# Substitutions in a nanobody against a Campylobacter YopX family protein

The target was a YopX family protein from Campylobacter, and the binder was a 117-residue nanobody, numbered sequentially rather than by an antibody scheme.

Target sequence: MKLKDFDFRIWTGNKFTKQNDFKGYANGLDEYVCEIELWTGYFDKNGNKIYENDILKNVFLDEIYYITRNDTYKLVEIIIYDKDCSNNLYREKESAGIRLLEIFGSNKNMSVIGNIHENADLLGE

Starting nanobody: QLQLVESGGGLVQAGGSLRLSCTASGSTGVAGWFRQGPGKEREFVAVILVGSGRTYYVDSVKGRFTISRDNAKNTLYLQMNSLKSEDTAVYYCAALTFEDGIEYLYWGKGTRVTVSS

Here is the predicted structure of the unmutated complex.
């Protein structure tokens, strides 16, 4: 297993923290609300790591991509949202596997624009 | 194991056309074409989401290339029109599948396209 397979971030319920900082949160009530979000192994065009629960924008298309875990298959997947009409996003029921980031060349063609915890409004949530 | 068999590459004059084919041995959920030119990294050219039929293209080929699929034949096509010298590359077919809950990315062996002036 490569080092990238163990890279993750932690959502504490109100902020992100690094895995090496998690020790301070393990002793408190906050740890039962913590979410561990794995690095996908991919980067965006700005060199940012793409994590589970990130929201991405494609630079070629007016589309938004939500990186989530499919509970049925226990796999990380991408949910594709079409952006049309004014302030509303259509929820597209299209999904694809995480390797779509490799196919689209996320490190050249996508940007992380938020995450589900802080930017759920981007998905009409 | 998914098998991808490519055909249709060759030598063509600038302004000409070629049609690439890729036959898969089974169903795929995402399929596409990539290319690698001399001294360059492999780049995405066109992708189709098989379920919805949505298509995606790199900007440099929009309006000139068309990806399509015959689902009954499990065959992916790339119609390449108005070819330019910069389209010279080895073109690869790629497909994503899920097998036993694991996502696999398969590649063809590639077919060479040479565009002469």
């Amino acid at each position: 297993m490569k080092l990238k397979d163990f890279d993750f971030r932690i959502w504490t319920g109100n902020k992100f923290t690094k895995q090496n900082d998690f020790k301070g949160y393990a002793n408190g009530l906050d740890e039962y609300v913590c979410e561990i979000e794995l690095w996908t192994g991919y980067f965006d065009k700005n060199g940012n790591k793409i994590y589970e629960n990130d929201i991405l924008k494609n630079v070629f298309l007016d589309e938004i991509y939500y990186i989530t875990r499919n509970d049925t298959y226990k796999l990380v997947e991408i949910i594709i949202y079409d952006k049309d009409c004014s302030n509303n996003l259509y929820r597209e029921k299209e999904s694809a596997g995480i390797r779509l980031l490799e196919i689209f060349g996320s490190n050249k063609n996508m940007s992380v624009i938020g995450n589900i915890h802080e930017n759920a409004d981007l998905l009409g949530e | 194991q998914l098998q991808l068999v490519e055909s249709g590459g060759g030598l063509v004059q600038a302004g000409g056309s070629l049609r690439l084919s890729c036959t898969a041995s089974g169903s795929t959920g995402v399929a596409g074409w990539f290319r690698q030119g001399p001294g360059k990294e492999r780049e995405f050219v066109a992708v189709i989401l098989v379920g919805s039929g949505r298509t995606y293209y790199v900007d440099s080929v929009k309006g000139r290339f068309t990806i399509s699929r015959d689902n009954a034949k499990n065959t992916l096509y790339l119609q390449m029109n108005s070819l330019k010298s910069e389209d010279t590359a080895v073109y690869y077919c790629a497909a994503l599948t899920f097998e036993d809950g694991i996502e696999y990315l398969y590649w063809g062996k590639g077919t060479r396209v040479t565009v002469s002036s």

The target's site centered on a helix carrying R99, E102, I103 and F104, flanked by strand residues E63 and L75 and a loop containing E92, K93 and E94. All structures and binding outcomes here were computed, and none was measured. Each candidate was built on, and compared with, the best design so far: the baseline.

## F98L + L105T

In the binder's CDR3 loop, F98 lay against target L75 and G97, and L105 against target R99, E102 and I103. Shrinking both was predicted to impair binding. No reliable pose emerged, so lost hydrophobic coverage is only a plausible explanation.

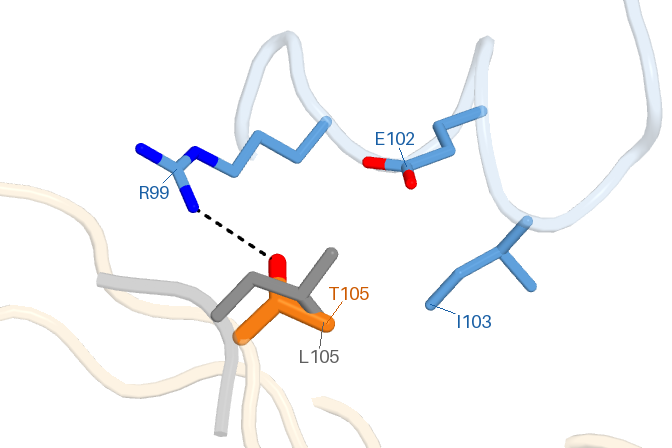
L105T beside target R99, E102 and I103, with the old side chain gray, the new one orange and target residues blue. Each close-up shows one of several predicted models, with close polar atoms joined by dashes; some don't hold up in repeat predictions, and the text doesn't count them.

## V47S + L49K

Binder V47 contacted target I103 and F104, while L49 rested on target E94. These polar substitutions were predicted to impair binding. The complex could not be modelled confidently, but serine probably suited the greasy helix face poorly.

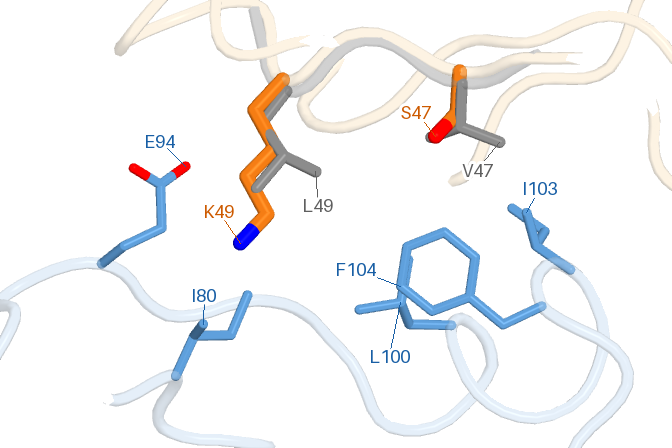
L49K and V47S overlaid on the baseline pose, with target I80, E94, L100, I103 and F104.

## G101V

Binder G101, in CDR3, only grazed target L75. Valine was predicted to improve binding and entered the baseline. It packed against that leucine, probably burying more nonpolar surface. Elsewhere, binder V58 reached target F60, and binder L105 lost target I103.

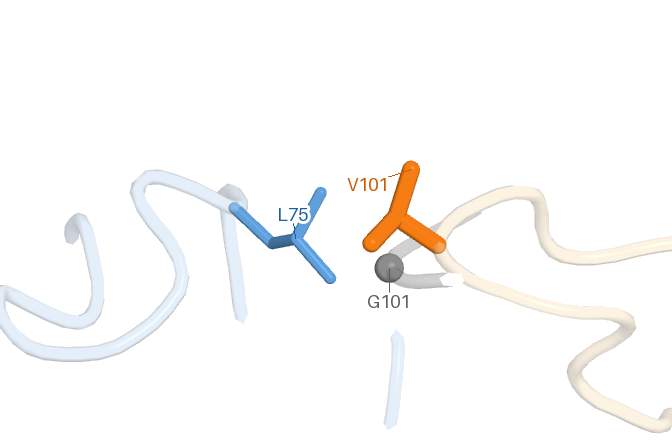
G101V beside target L75.

## F98Y

In this baseline, binder F98 rested on target G97. Adding a hydroxyl was predicted to impair binding. Tyrosine hardly reached the glycine, perhaps because its polar tip fitted poorly, and binder R54 came near the similarly charged target K93.

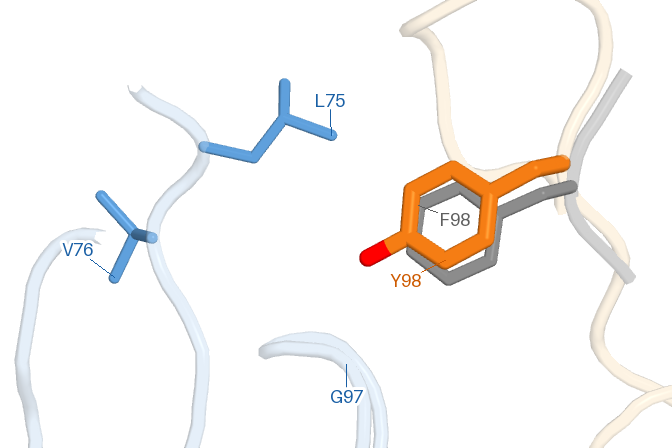
F98Y with target L75, V76 and G97.

## L96T + V101G

Binder L96 contacted target R99 and I103, and V101 touched target L75. The pair was predicted to improve binding greatly and became the baseline.

T96 kept only target R99. Binder V30 and L105 now packed on target I103, although V47 lost that contact and F98 lost target G97. Because V101G restored the starting glycine, L96T alone accounted for the gain over the start. A smaller side chain may have let its neighbors settle around the helix.

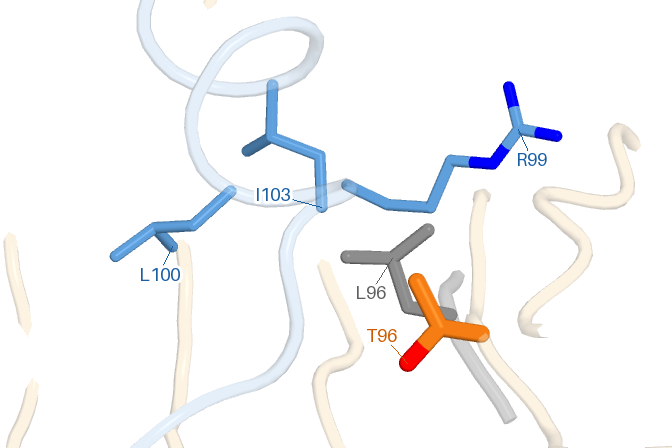
L96T with target R99, L100 and I103.

## Y104W + L105Y

Binder Y104 only brushed target R99, while L105 covered target R99, E102 and I103. Enlarging both was predicted to impair binding severely. Y105 kept the same partners and W104 had no stable one, so the contacts did not explain the loss.

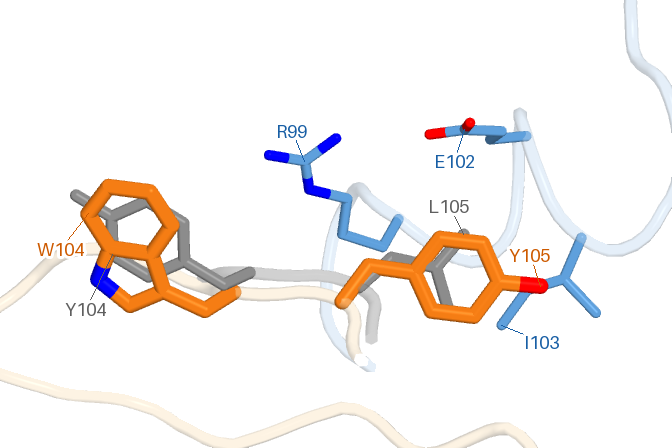
L105Y and Y104W with target R99, E102 and I103.

## V47T + Y104V

Binder V47 leaned on target F104, and Y104 skimmed target R99. Predicted binding was strongly impaired. T47 retained its contact, and V104 made no lasting one. A hydroxyl in a nonpolar patch, or lost aromatic support for CDR3, could have been responsible.

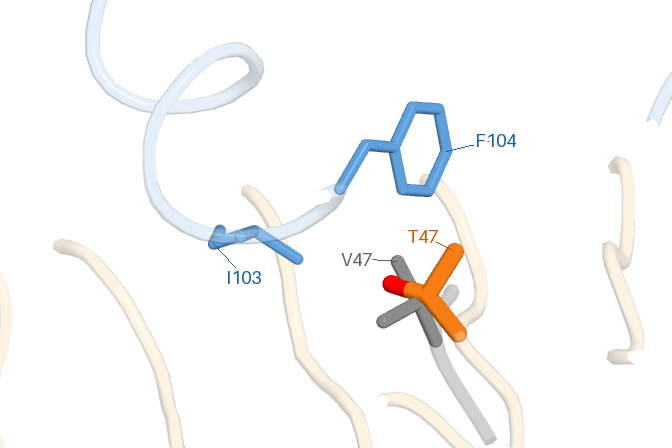
V47T beside target I103 and F104.

## L49I + L105F

Binder L49 sat against target E94, and L105 against the target helix. This candidate was predicted to impair binding. F105 kept the helix contacts, whereas I49 left E94 and merely grazed target I80, S95 and A96. That looser fit may have contributed.

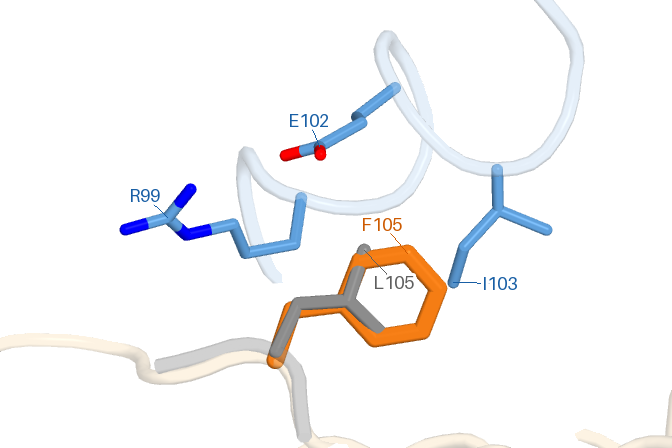
L105F with target R99, E102 and I103.

## S52Y + R54N

In CDR2, binder S52 hydrogen-bonded to target E94, while R54 formed a salt bridge with target E63 but lay against positively charged K93. Predicted binding was essentially unchanged, and the baseline stayed. Binder G51, Y52 and N54 all made backbone hydrogen bonds with target E94. These, with relief of the charge repulsion, may have offset the lost salt bridge.

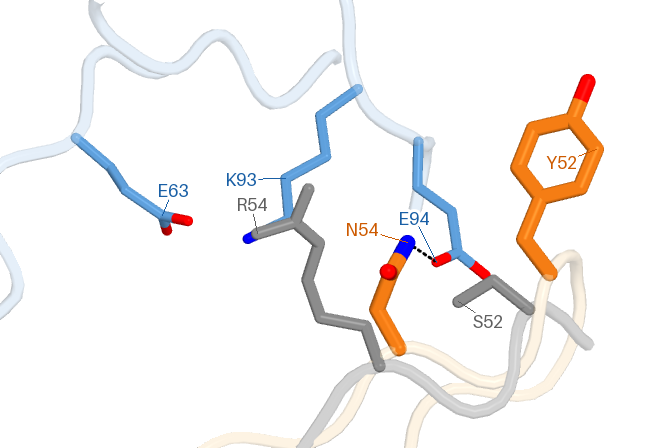
R54N and S52Y with target E63, K93 and E94.

## T96I + T97R

Binder T96 touched target R99, while T97 had no consistent partner. The substitutions were predicted to impair binding sharply. R97 found no partner either. I96 reached target I103 as binder V30 lost it, echoing the original leucine and suggesting crowding, although arginine may also have hurt.

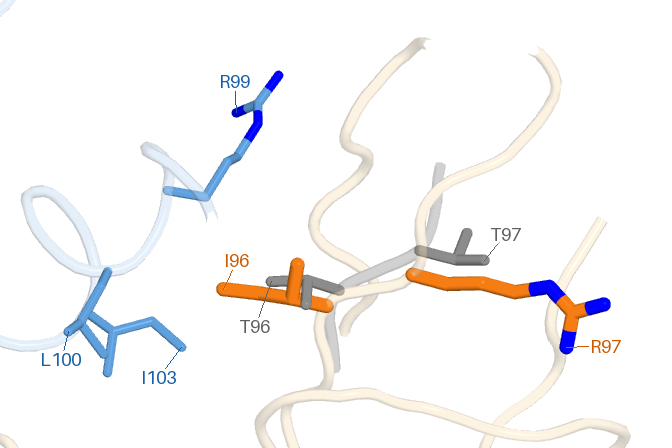
T96I and T97R with target R99, L100 and I103.

## V47L + L105Y

Binder V47 met target F104, and L105 met target R99, E102 and I103. With both enlarged, predicted binding was heavily impaired. No dependable pose resulted; the helix face may have lacked room for the added bulk.

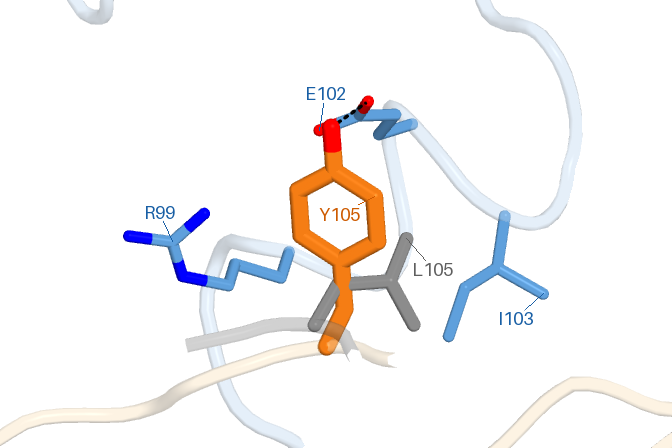
L105Y with target R99, E102 and I103.

## S52H + T96A

Binder S52 hydrogen-bonded to target E94, and T96 packed against target R99. Together these substitutions were predicted to improve binding, and both were carried forward.

H52 lay against target K93 and E94, and both it and binder G53 made backbone hydrogen bonds with E94. Binder R54 gained packing and a salt bridge with target E92, while A96 retained target R99. A closer fit between the loops is a likely reason, but neither substitution was tested alone.

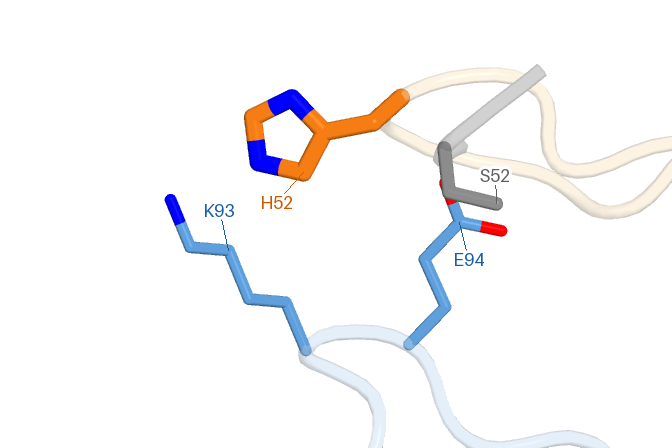
S52H beside target K93 and E94.

## V47Y + G101A

Binder V47 contacted target F104, and G101 just brushed target L75. The pair was predicted to impair binding greatly. A101 still hardly reached the leucine. Y47 spread across target L100, I103 and F104, but binder V30 lost I103, suggesting that the ring disturbed the surrounding fit.

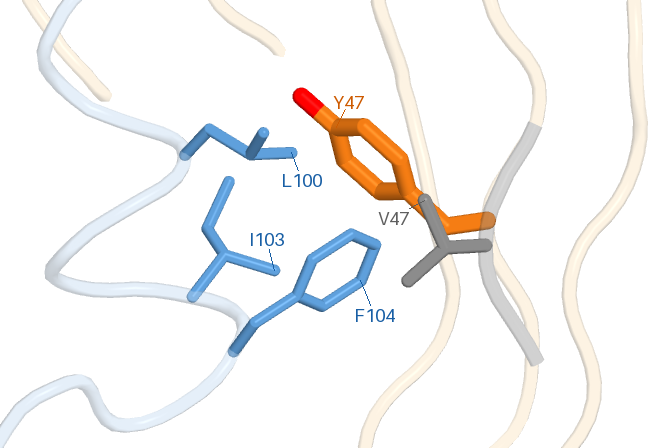
V47Y with target L100, I103 and F104.

## Y56I + L105G

Binder Y56 packed against target L61, E63 and F104 and hydrogen-bonded to E63, while L105 covered the target helix. Replacing both was predicted to impair binding severely. The pose was uncertain, but isoleucine lacks the hydroxyl and glycine has no side chain, so two anchors were probably weakened.

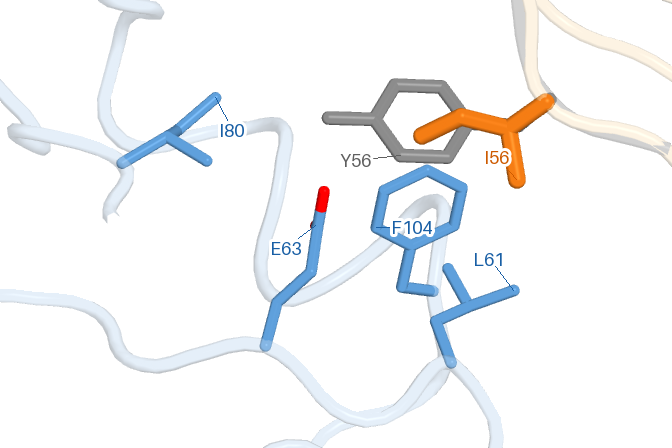
Y56I overlaid on the baseline pose, with target L61, E63, I80 and F104.

## Y104F

Binder Y104 made only glancing contact with target R99. Removing its hydroxyl was predicted to impair binding strongly, and no trustworthy pose remained. So slight a contact could not explain this; the hydroxyl may have helped hold CDR3 in shape.

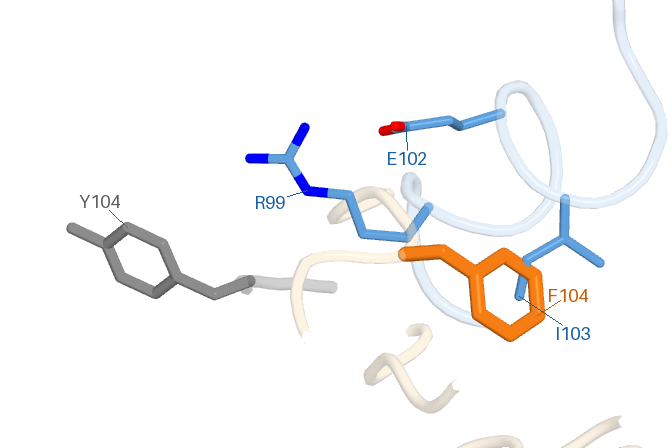
Y104F overlaid on the baseline pose, with target R99, E102 and I103.

## G53I + A96Y

Binder G53 made a backbone hydrogen bond with target E94, and A96 touched target R99. Predicted binding was greatly impaired, with no credible pose. Isoleucine may have strained the CDR2 turn, and tyrosine may have crowded the target helix.

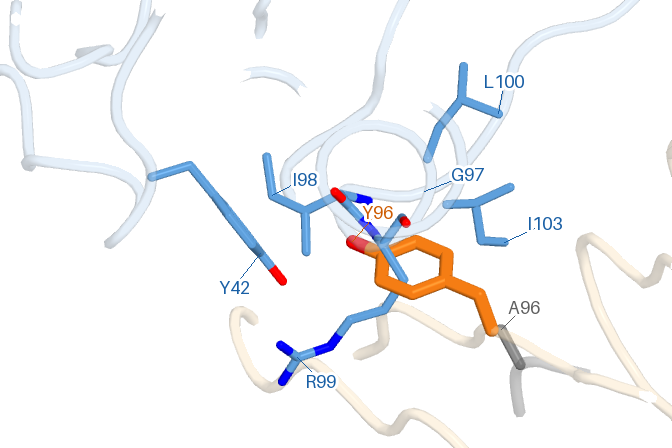
A96Y overlaid on the baseline pose, with target Y42, G97, I98, R99, L100 and I103.

## F98M + E103T

Binder F98 rested on target L75. Binder E103 lay against target G97 and R99 and hydrogen-bonded to the backbone of I98 and R99. This candidate was predicted to impair binding sharply. Its pose was unresolved, but threonine was probably a poor substitute for a carboxylate capping the start of the helix.

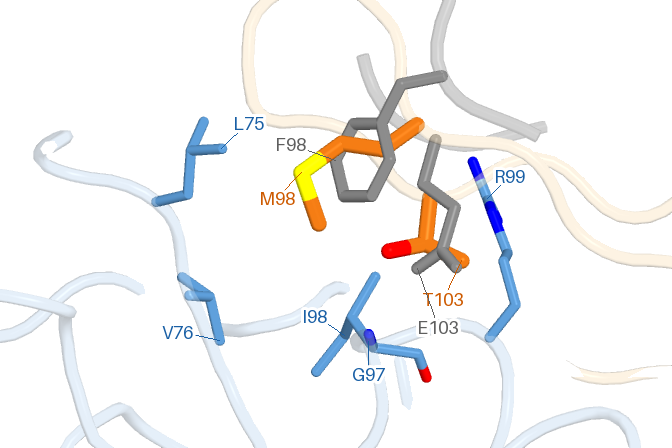
E103T and F98M overlaid on the baseline pose, with target L75, V76, G97, I98 and R99.

## The resulting design and the target's preferences

The best design was the S52H + T96A candidate. It differed from the start by S52H + L96A and was predicted to bind far better.

Final nanobody: QLQLVESGGGLVQAGGSLRLSCTASGSTGVAGWFRQGPGKEREFVAVILVGHGRTYYVDSVKGRFTISRDNAKNTLYLQMNSLKSEDTAVYYCAAATFEDGIEYLYWGKGTRVTVSS

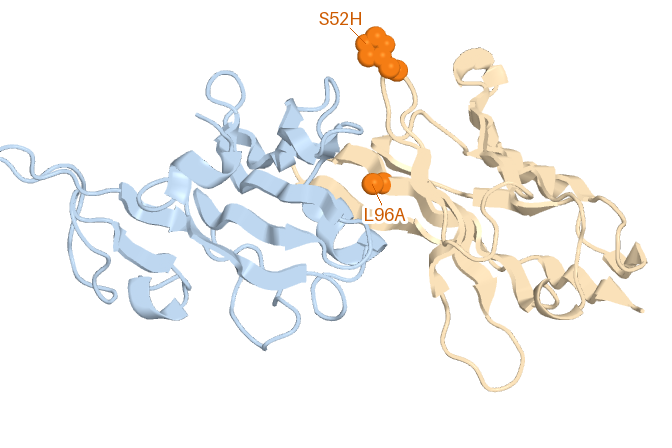
The final complex, with the target pale blue, the binder pale orange and side chains that differ from the start as orange spheres.

The predictions favored a close hydrophobic fit around the target helix: binder V30, F34 and L105 on target I103, and binder F44, V47 and Y56 on target F104. They preferred a small residue, alanine or threonine, at binder position 96, and phenylalanine over tyrosine at 98.

Polar contacts surrounded that patch. Binder E103 engaged the helix backbone, Y56 hydrogen-bonded to target E63, and E41 paired with target K108. Binder L49, H52 and G53 held target E94, while R54 bridged to target E63, D82 and E92, though an earlier candidate tolerated losing that arginine.

The predictions argued against bulk at binder position 96 and against replacing V47 or L105, although the evidence for the latter two came only from paired substitutions. They also favored keeping binder Y104, where even phenylalanine was costly despite minimal contact with the target.